Fitting a nanobody to a RelE family toxin

An arginine on a helical stretch of a bacterial RelE family toxin, the toxic half of a toxin-antitoxin pair, is the landmark of this binding site. Around it lie acidic side chains, a hydrophobic isoleucine-proline-proline run and a nearby strand. The binder is a 121-residue nanobody, and each mutant is built on the working design, meaning the best one so far. All structures and outcomes here are model predictions, so experiments might tell a different story.

Target sequence: MIQSFGDRETERLSAREPVPSLDPRIARVALRKLRQIDAACRLEDLRIPPGNRLELLRVDRAGQYSIRINDQWRICFKWGDAGPEGVEIVDYH

Starting nanobody: QVQLVESGGGLVQPGGSLRLSCAASGFTFSNYIMYWVRQPPGKGLEWVSGIARESHFIIYADSVEGRFTIIRDNDKKMVYLQMTSLKTEDTAVYYCAKGADEIDDYEMDYEGQGTQVTVSS

Structure prediction before any mutation:
């Protein structure tokens, strides 16, 4: 279960509220993956589906993980004791 | 030595059903996510379904959701794929796969020969 969000846009999307700044195709995929993050009981669950490309981040976001929305967009988060924290949709140019 | 042995494939008419089996050995089966993937004729591998260690988290590819069911039995070290409402597009060699040990670089290891499923009139 998601414990917190890293920004308001991700929080709004997770609540099924409009986020006009996101391409509707990106938003649809992101919402599906947010539901998967919310349902995960262990970090390793997010290796399903394998296209998530679950990854431990380094440098700017050291200690965080990401799963891919596409080649450009990811969802980043920390995996805390009670579940995912600081969940944020990020443009990964 | 890790081994995954798929079985249960065959020739079936559209709308039919098959149940695939995957027997695992050489690793602690209950510690790993398990997957089904497939390779249609002349195409690359495509992911079909995945199941977490305690069956608590299960996801299907959109093309098979509602028709296929993945099941695991940790005591018998088996994973199954129950396929129903089969379509010609489901014709492929089916493989089970073990989740990889490392998070960063790959998601699954393929160790078996696969089992052929042919859906044809």
């Amino acid at each position: 279960m998601i414990q917190s969000f890293g920004d308001r846009e991700t929080e709004r999307l997770s609540a099924r509220e409009p986020v006009p700044s996101l391409d509707p195709r990106i938003a649809r995929v992101a919402l599906r993956k947010l539901r998967q993050i919310d349902a995960a009981c262990r970090l390793e669950d997010l290796r399903i589906p394998p296209g998530n490309r679950l990854e431990l981040l380094r440098v700017d976001r050291a200690g965080q993980y990401s799963i891919r929305i596409n080649d450009q967009w990811r969802i980043c988060f920390k995996w805390g004791d009670a579940g995912p924290e600081g969940v944020e949709i990020v443009d990964y140019h | 030595q890790v081994q995954l042995v798929e079985s249960g494939g065959g020739l079936v008419q559209p709308g039919g059903s098959l149940r695939l089996s995957c027997a695992a050995s050489g690793f602690t089966f209950s510690n790993y996510i398990m997957y089904w993937v497939r390779q249609p004729p002349g195409k690359g591998l495509e992911w079909v379904s995945g199941i977490a260690r305690e069956s608590h988290f299960i996801i299907y590819a959109d093309s098979v959701e509602g028709r296929f069911t993945i099941i695991r039995d940790n005591d018998k070290k088996m994973v199954y794929l129950q396929m129903t409402s089969l379509k010609t597009e489901d014709t492929a060699v089916y493989y089970c796969a073990k989740g990889a040990d490392e998070i960063d670089d790959y998601e699954m290891d393929y160790e078996g020969q696969g089992t052929q499923v042919t859906v044809s009139s």

Residues are numbered sequentially along each chain, with no antibody numbering scheme. In the starting model, that arginine, target R47, forms hydrogen bonds with binder Y35 and with the backbone of the nanobody's third binding loop, CDR3. Binder I33, W47, F57 and I59 cover the surface around target I48, P49 and P50, while binder R53 and E54 form salt bridges with target E44 and R42, respectively. All mutations are in the nanobody.

1. Q: I'm curious: does I33Y leave the target bound more firmly than the starting design does? A: No, the prediction is much less firmly. Binder I33 rests against target E44, R47 and I48 at the heart of the site. With tyrosine there, no reliable binding arrangement emerges, so there are no new contacts to read. A plausible inference is that the large ring cannot fit a space that suits a compact, branched side chain. I33 stays.

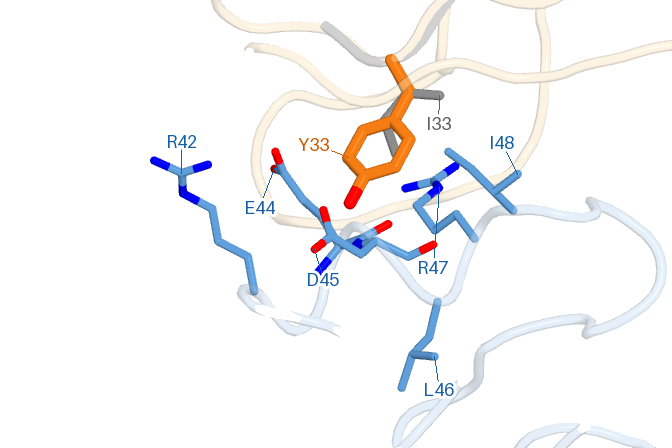
I33Y is laid onto the earlier design's pose, with the old side chain in gray, the new one in orange and target residues, including E44, R47 and I48, in blue. Dashes in these pictures mark polar contacts in a single prediction; some don't hold up in repeat predictions, and the text doesn't count them.

2. Q: Before I put Y35W, R53N and F57V on the order sheet, does the combination hurt binding? A: Yes, predicted binding suffers badly. In the working design, binder Y35 hydrogen-bonds to the backbone of target R47, binder R53 pairs with target E44 despite sitting near the like-charged R42, and binder F57 lies across target Q36, A39, A40, D45 and I48. The mutant cannot be placed with confidence. It gives up a hydroxyl, a charge and an aromatic ring at once, so the blame cannot be assigned. None of the mutations is kept.

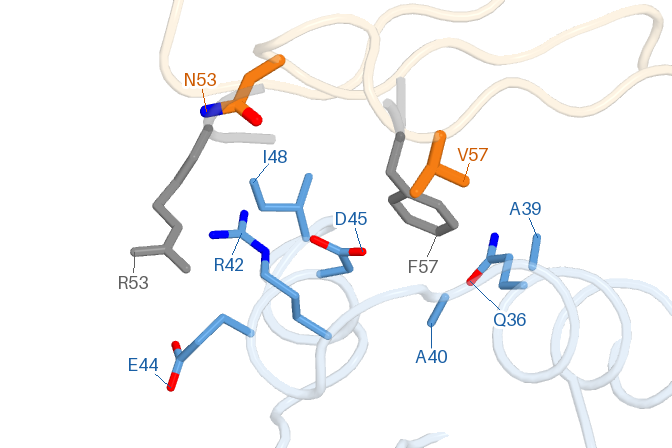
F57V and R53N are shown with target residues including Q36, R42, E44, D45 and I48.

3. Q: What effect do F57H and Y106G have on affinity for the target? A: Predicted affinity falls steeply. Histidine puts a smaller, more polar ring where binder F57 covers target A39, A40 and I48. Binder Y106 bonds to target R47 through its backbone, which glycine could do in principle, but glycine may also loosen CDR3. The mutant has no dependable docked structure, and either mutation could be responsible. Both are dropped.

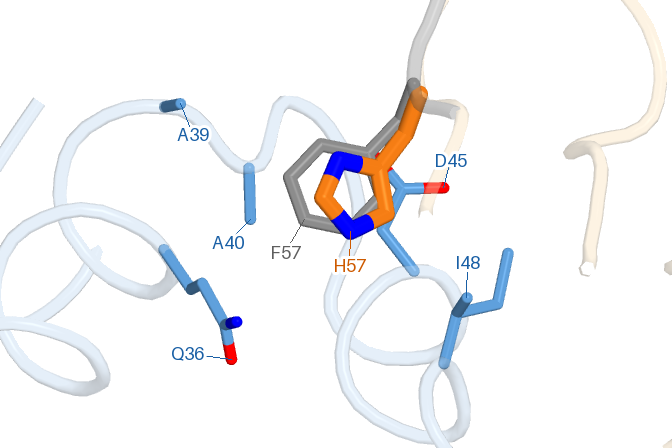
F57H is laid onto the earlier design's pose beside target Q36, A39, A40, D45 and I48.

4. Q: Would you expect A100P to destabilise the complex? A: No, the complex is predicted to be more stable. Binder A100 makes a backbone hydrogen bond to target R47. Proline preserves that bond and also presses its ring against the arginine, while binder I103 picks up a contact with target E55. Because proline restricts the backbone, it may hold CDR3 in a useful shape as well as adding surface. This mutant becomes the working design.

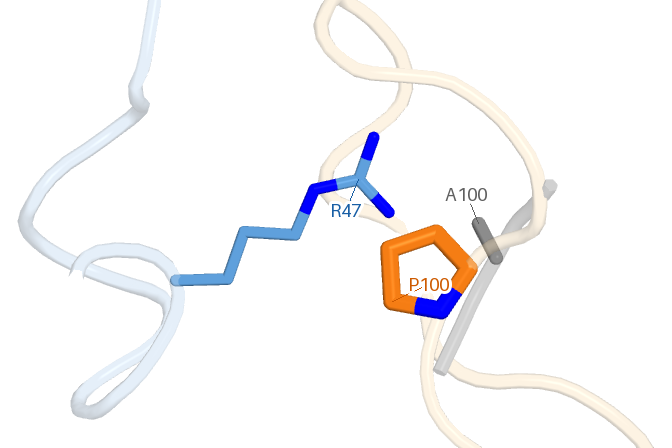
A100P is shown next to target R47.

5. Q: Rank the P100T and D104E mutant against the working design: which binds more strongly? A: The working design is predicted to be stronger. Threonine keeps the backbone bond to target R47 and adds another hydrogen bond, but loses proline's packing. Binder D104 bonds to the backbone of target L56, whereas the longer glutamate only skims that region. Binder I103 also loses touch with target E55. The new hydrogen bond apparently fails to cover these losses, and neither mutation is carried forward.

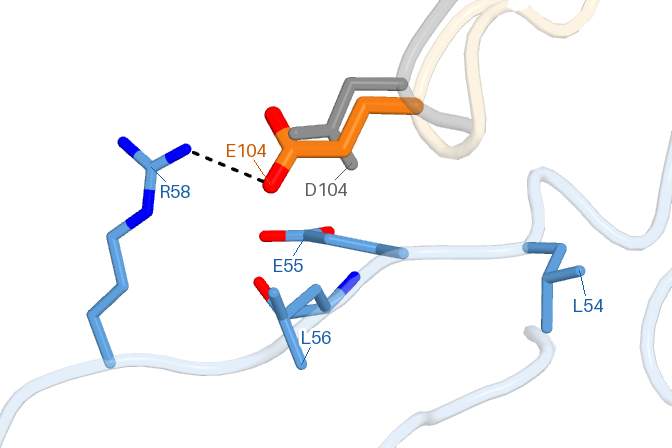
D104E is shown with target L54, E55, L56 and R58.

6. Q: I'd appreciate your insight on P100N: does it leave the target more firmly bound? A: No, less firmly, in the model. Asparagine only grazes target R47, without the backbone bond or the packing that proline provides, and binder I103 slips away from target L54 and E55. A single mutation with effects further along the loop supports the idea that proline organises CDR3. P100 remains.

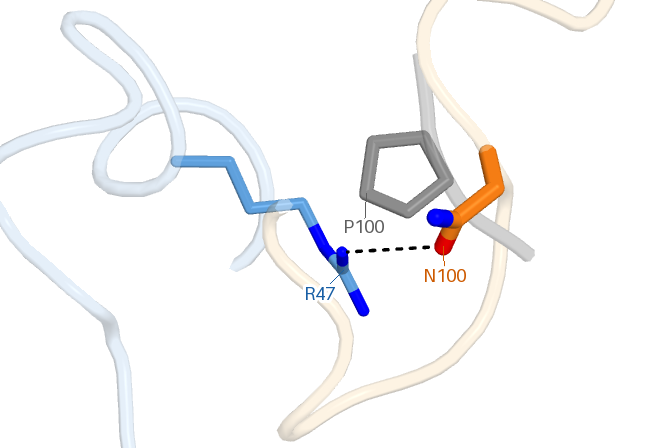
P100N is shown beside target R47.

7. Q: Before I order F57Q with D101R, tell me: does the pair hurt binding? A: Yes, computed binding suffers severely. Glutamine replaces the ring lying on target A39, A40 and I48 with a flexible polar chain. Binder D101 has only a glancing contact with target R47, but arginine there could bring like charges together. Either might explain why the mutant finds no convincing position on the target, and both are discarded.

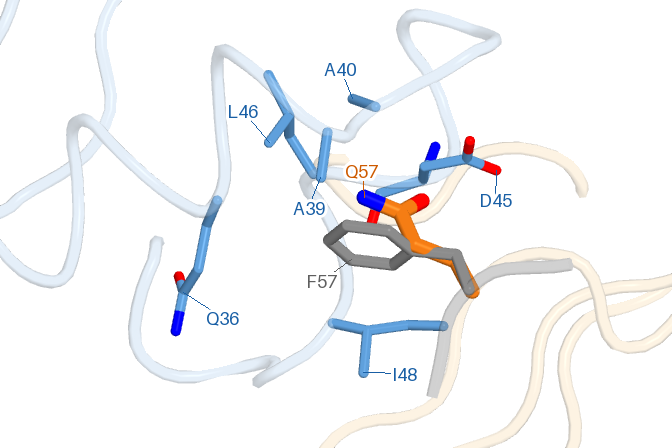
F57Q is laid onto the earlier design's pose among target residues including Q36, A39, A40, D45 and I48.

8. Q: How do E102S and D105N affect affinity? A: Predicted affinity increases. Binder S102 makes the same backbone hydrogen bond to target R47 as the glutamate it replaces, and binder position 105 has no lasting target contact before or after. The contacts therefore don't explain the gain. Removing negative charges from a very acidic loop might ease repulsion within it, though neither mutation can be credited alone. Both join P100 in the working design.

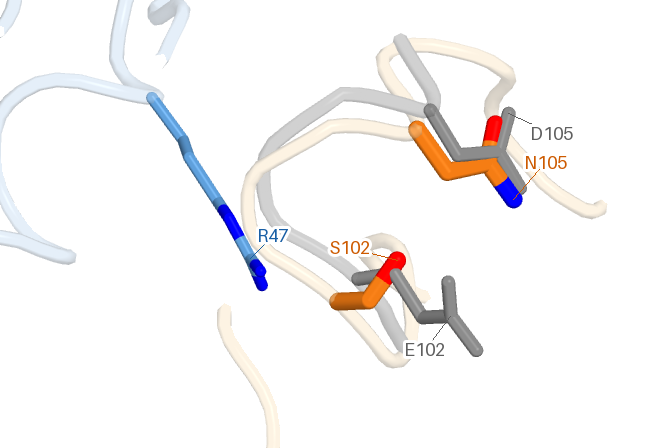
E102S and D105N are shown with target R47.

9. Q: Would you expect P100S with S102G to destabilise the complex? A: Yes, the modelled complex is less stable. Both positions keep their backbone bonds to target R47, and binder S100 trades proline's packing for an extra hydrogen bond to it. Threonine makes the same trade, also in a mutant that falls behind. Lost packing and a floppier loop are reasonable suspects, but the glycine's share is unknown. The working design keeps P100 and S102.

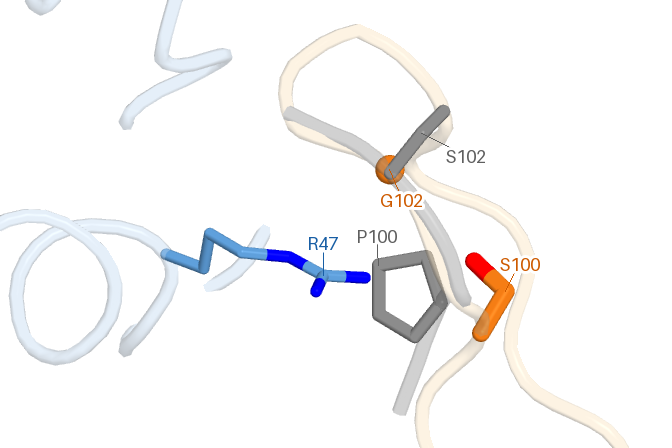
P100S and S102G are shown alongside target R47.

10. Q: Rank I103V against the working design: which holds the target more strongly? A: Neither; they look equivalent in the prediction. Binder I103 sits against target L43, L54 and Y65. Valine, one carbon smaller, no longer reaches L43 but still meets L54 and Y65, which suggests that the extra reach contributes little. With no gain, I103 stays in the working design.

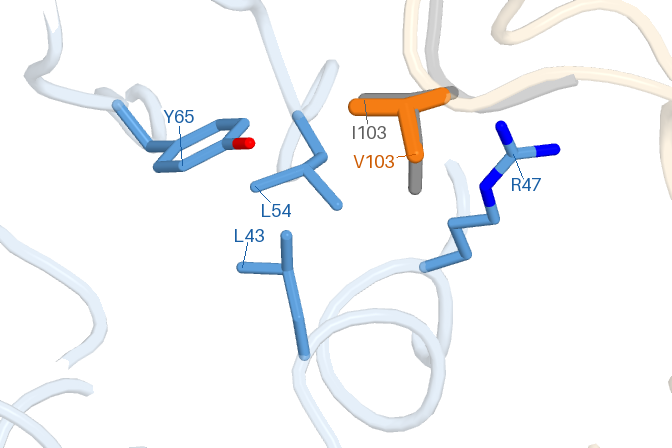
I103V is shown with target L43, R47, L54 and Y65.

11. Q: I'm curious whether A52L leaves the target bound more firmly. Does it? A: No, it is predicted to bind far less firmly. Binder A52 just brushes target D45 and I48, and the leucine mutant yields no trustworthy pose. Light contact need not mean spare room: alanine may occupy a tight spot where a larger side chain disturbs the fit. A52 is retained.

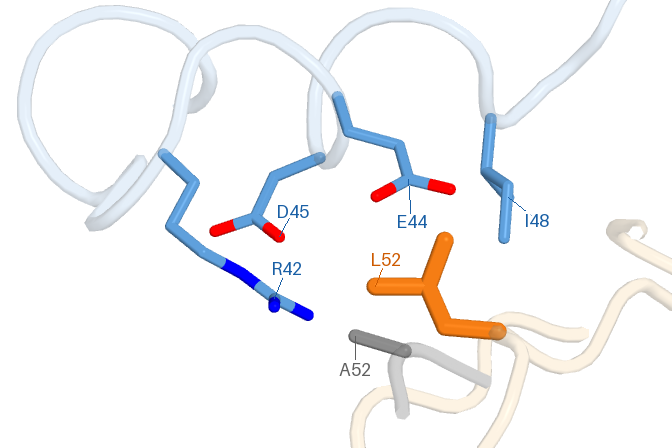
A52L is shown near target R42, E44, D45 and I48.

12. Q: Before Y35V goes on the order sheet, does it hurt binding? A: Yes, the predicted loss is large. Binder Y35 hydrogen-bonds to the backbone of target R47 and leans its ring on target P50. Valine, which is short and has no hydroxyl, makes no sustained contact with the target. Tyrosine appears to matter because it supplies both reach and a polar tip, and it stays.

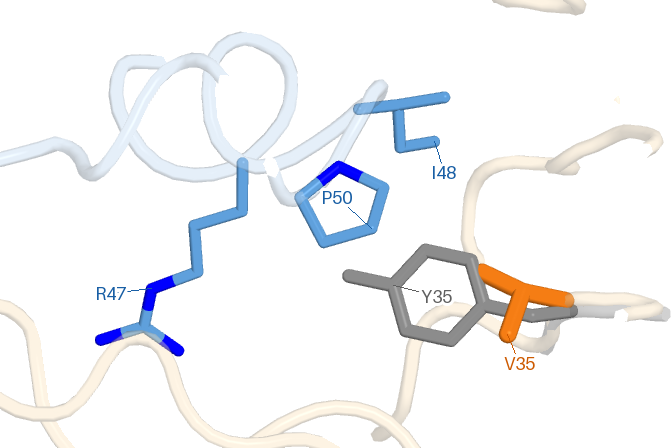
Y35V is shown with target R47, I48 and P50.

13. Q: What do G50S, I59V and D101E together do to affinity? A: Computed affinity drops sharply. Binder G50 lies at the edge of contact with target I48, binder I59 rests on target Q36 and I48, and binder D101 grazes target R47. The mutant has no well-defined binding position. Serine might crowd target I48 while valine withdraws packing from it, but the effects of the three mutations cannot be separated. None is kept.

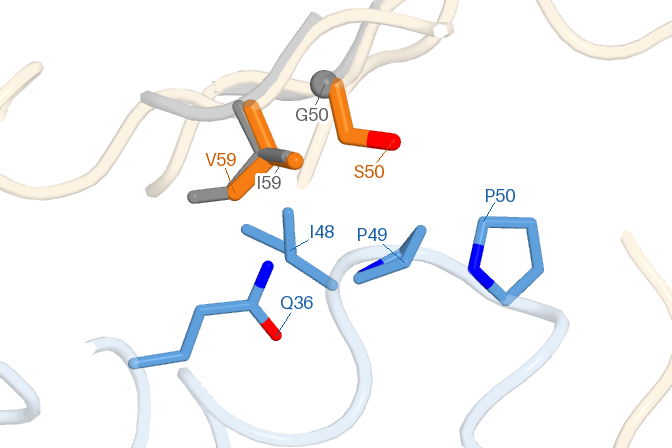
I59V and G50S are shown with target Q36, I48, P49 and P50.

14. Q: Would you expect M108L to destabilise the complex? A: No, predicted stability stays about the same. Leucine sits against target P50 just as methionine does, so either hydrophobic side chain seems adequate. Elsewhere, binder N105 gains a backbone hydrogen bond to target R47 while binder P100 loses its own, perhaps an even exchange. The working design keeps M108.

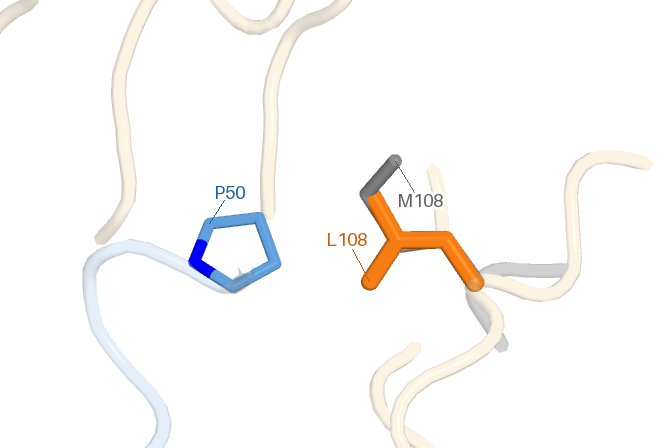
M108L is shown beside target P50.

15. Q: Rank the H56N, I103V and D104N mutant against the working design: which binds more strongly? A: The mutant is predicted to be stronger. Binder N56 stays against target C41 but gives up histidine's packing and hydrogen bond with target D45. Binder V103 exchanges target L43 for E55 while keeping L54 and Y65. Binder N104 hydrogen-bonds to the backbone of target L56, which D104 only brushes in the current working design. Since I103V alone is neutral, the gain probably involves the other mutations or the combination, with the bond to L56 a plausible contributor. All three are carried forward.

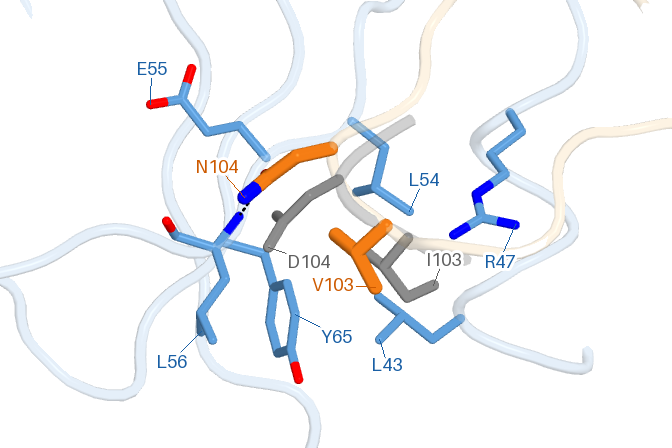
I103V and D104N are shown with target residues including L43, L54, E55, L56 and Y65.

16. Q: I'd welcome your view on A52Y: is the target bound more firmly? A: No, the model has it bound less firmly. Where alanine hardly meets target D45 and I48, tyrosine hydrogen-bonds to target Q36 and lies against A39, A40 and D45. The nanobody shifts, bringing binder I33 and R53 into contact with target D45, and binder W47 onto target I48. In exchange, binder Y35 loses its hold on target R47 and P50, and binder E54 loses its salt bridge to target R42. As with leucine, bulk here seems incompatible with the original fit. A52 stays.

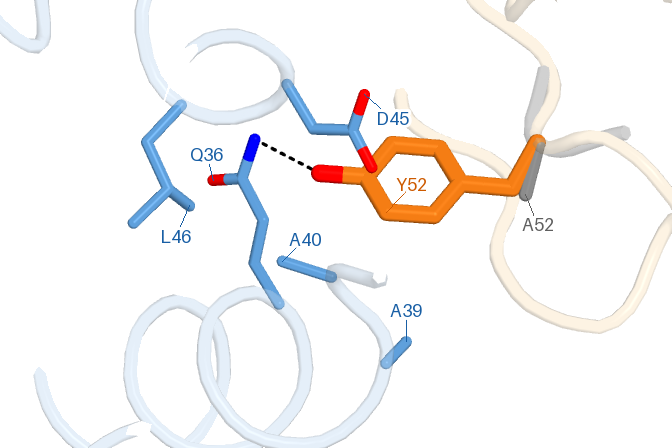
A52Y is shown with the old binder laid onto the new pose, near target Q36, A39, A40, D45 and L46.

17. Q: Before I order F57L, tell me: does it hurt binding? A: Yes, predicted binding suffers. Binder F57 spans target Q36, A39, A40, D45 and I48, while leucine reaches only D45. Binder N56 gains a hydrogen bond to target D45 and binder I59 gains contact with target P49, apparently without making up the difference. This mutant isolates position 57 and suggests that the broad, flat ring matters beyond simply being hydrophobic. F57 stays.

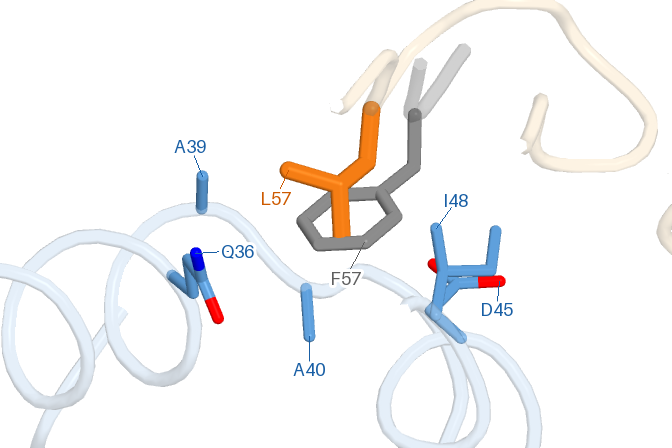
F57L is shown with target Q36, A39, A40, D45 and I48.

The best design overall is mutant 15, which carries H56N, A100P, E102S, I103V, D104N and D105N. It is predicted to bind far better than the starting nanobody, and its interface is modelled with confidence.

Final nanobody: QVQLVESGGGLVQPGGSLRLSCAASGFTFSNYIMYWVRQPPGKGLEWVSGIARESNFIIYADSVEGRFTIIRDNDKKMVYLQMTSLKTEDTAVYYCAKGPDSVNNYEMDYEGQGTQVTVSS

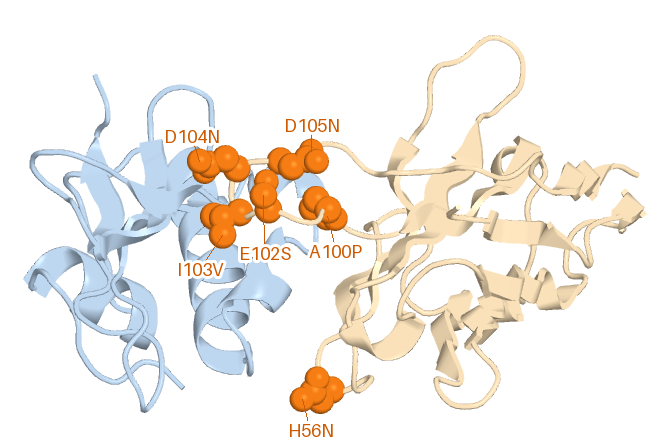
The whole final complex is shown with the target in pale blue, the binder in pale orange and the side chains that differ from the start as orange spheres.

So what does this target want? The predictions favor a binder that surrounds target R47. Binder Y35 bonds to its backbone, while binder P100 and S102 bond to it through their own backbones, with proline adding close packing. Further along CDR3, they favor a branched hydrophobic residue at 103, either isoleucine or valine, against target L54 and Y65. They also favor a less acidic loop, with binder N104 reaching the backbone of target L56, although those charge changes appear only in combinations.

Across the rest of the site, the favored binder lays a broad aromatic ring, F57, over target A39, A40 and I48, with binder I33 and I59 also closing around I48. Target P50 is covered by binder Y35, W47 and either methionine or leucine at 108. Binder R53 and E54 complement target E44 and R42, though neither is tested alone. The predictions argue against enlarging binder A52, putting tyrosine at 33, shrinking Y35 or F57, or swapping P100 for a polar residue, and against new contacts that come at the cost of the grip on target R47.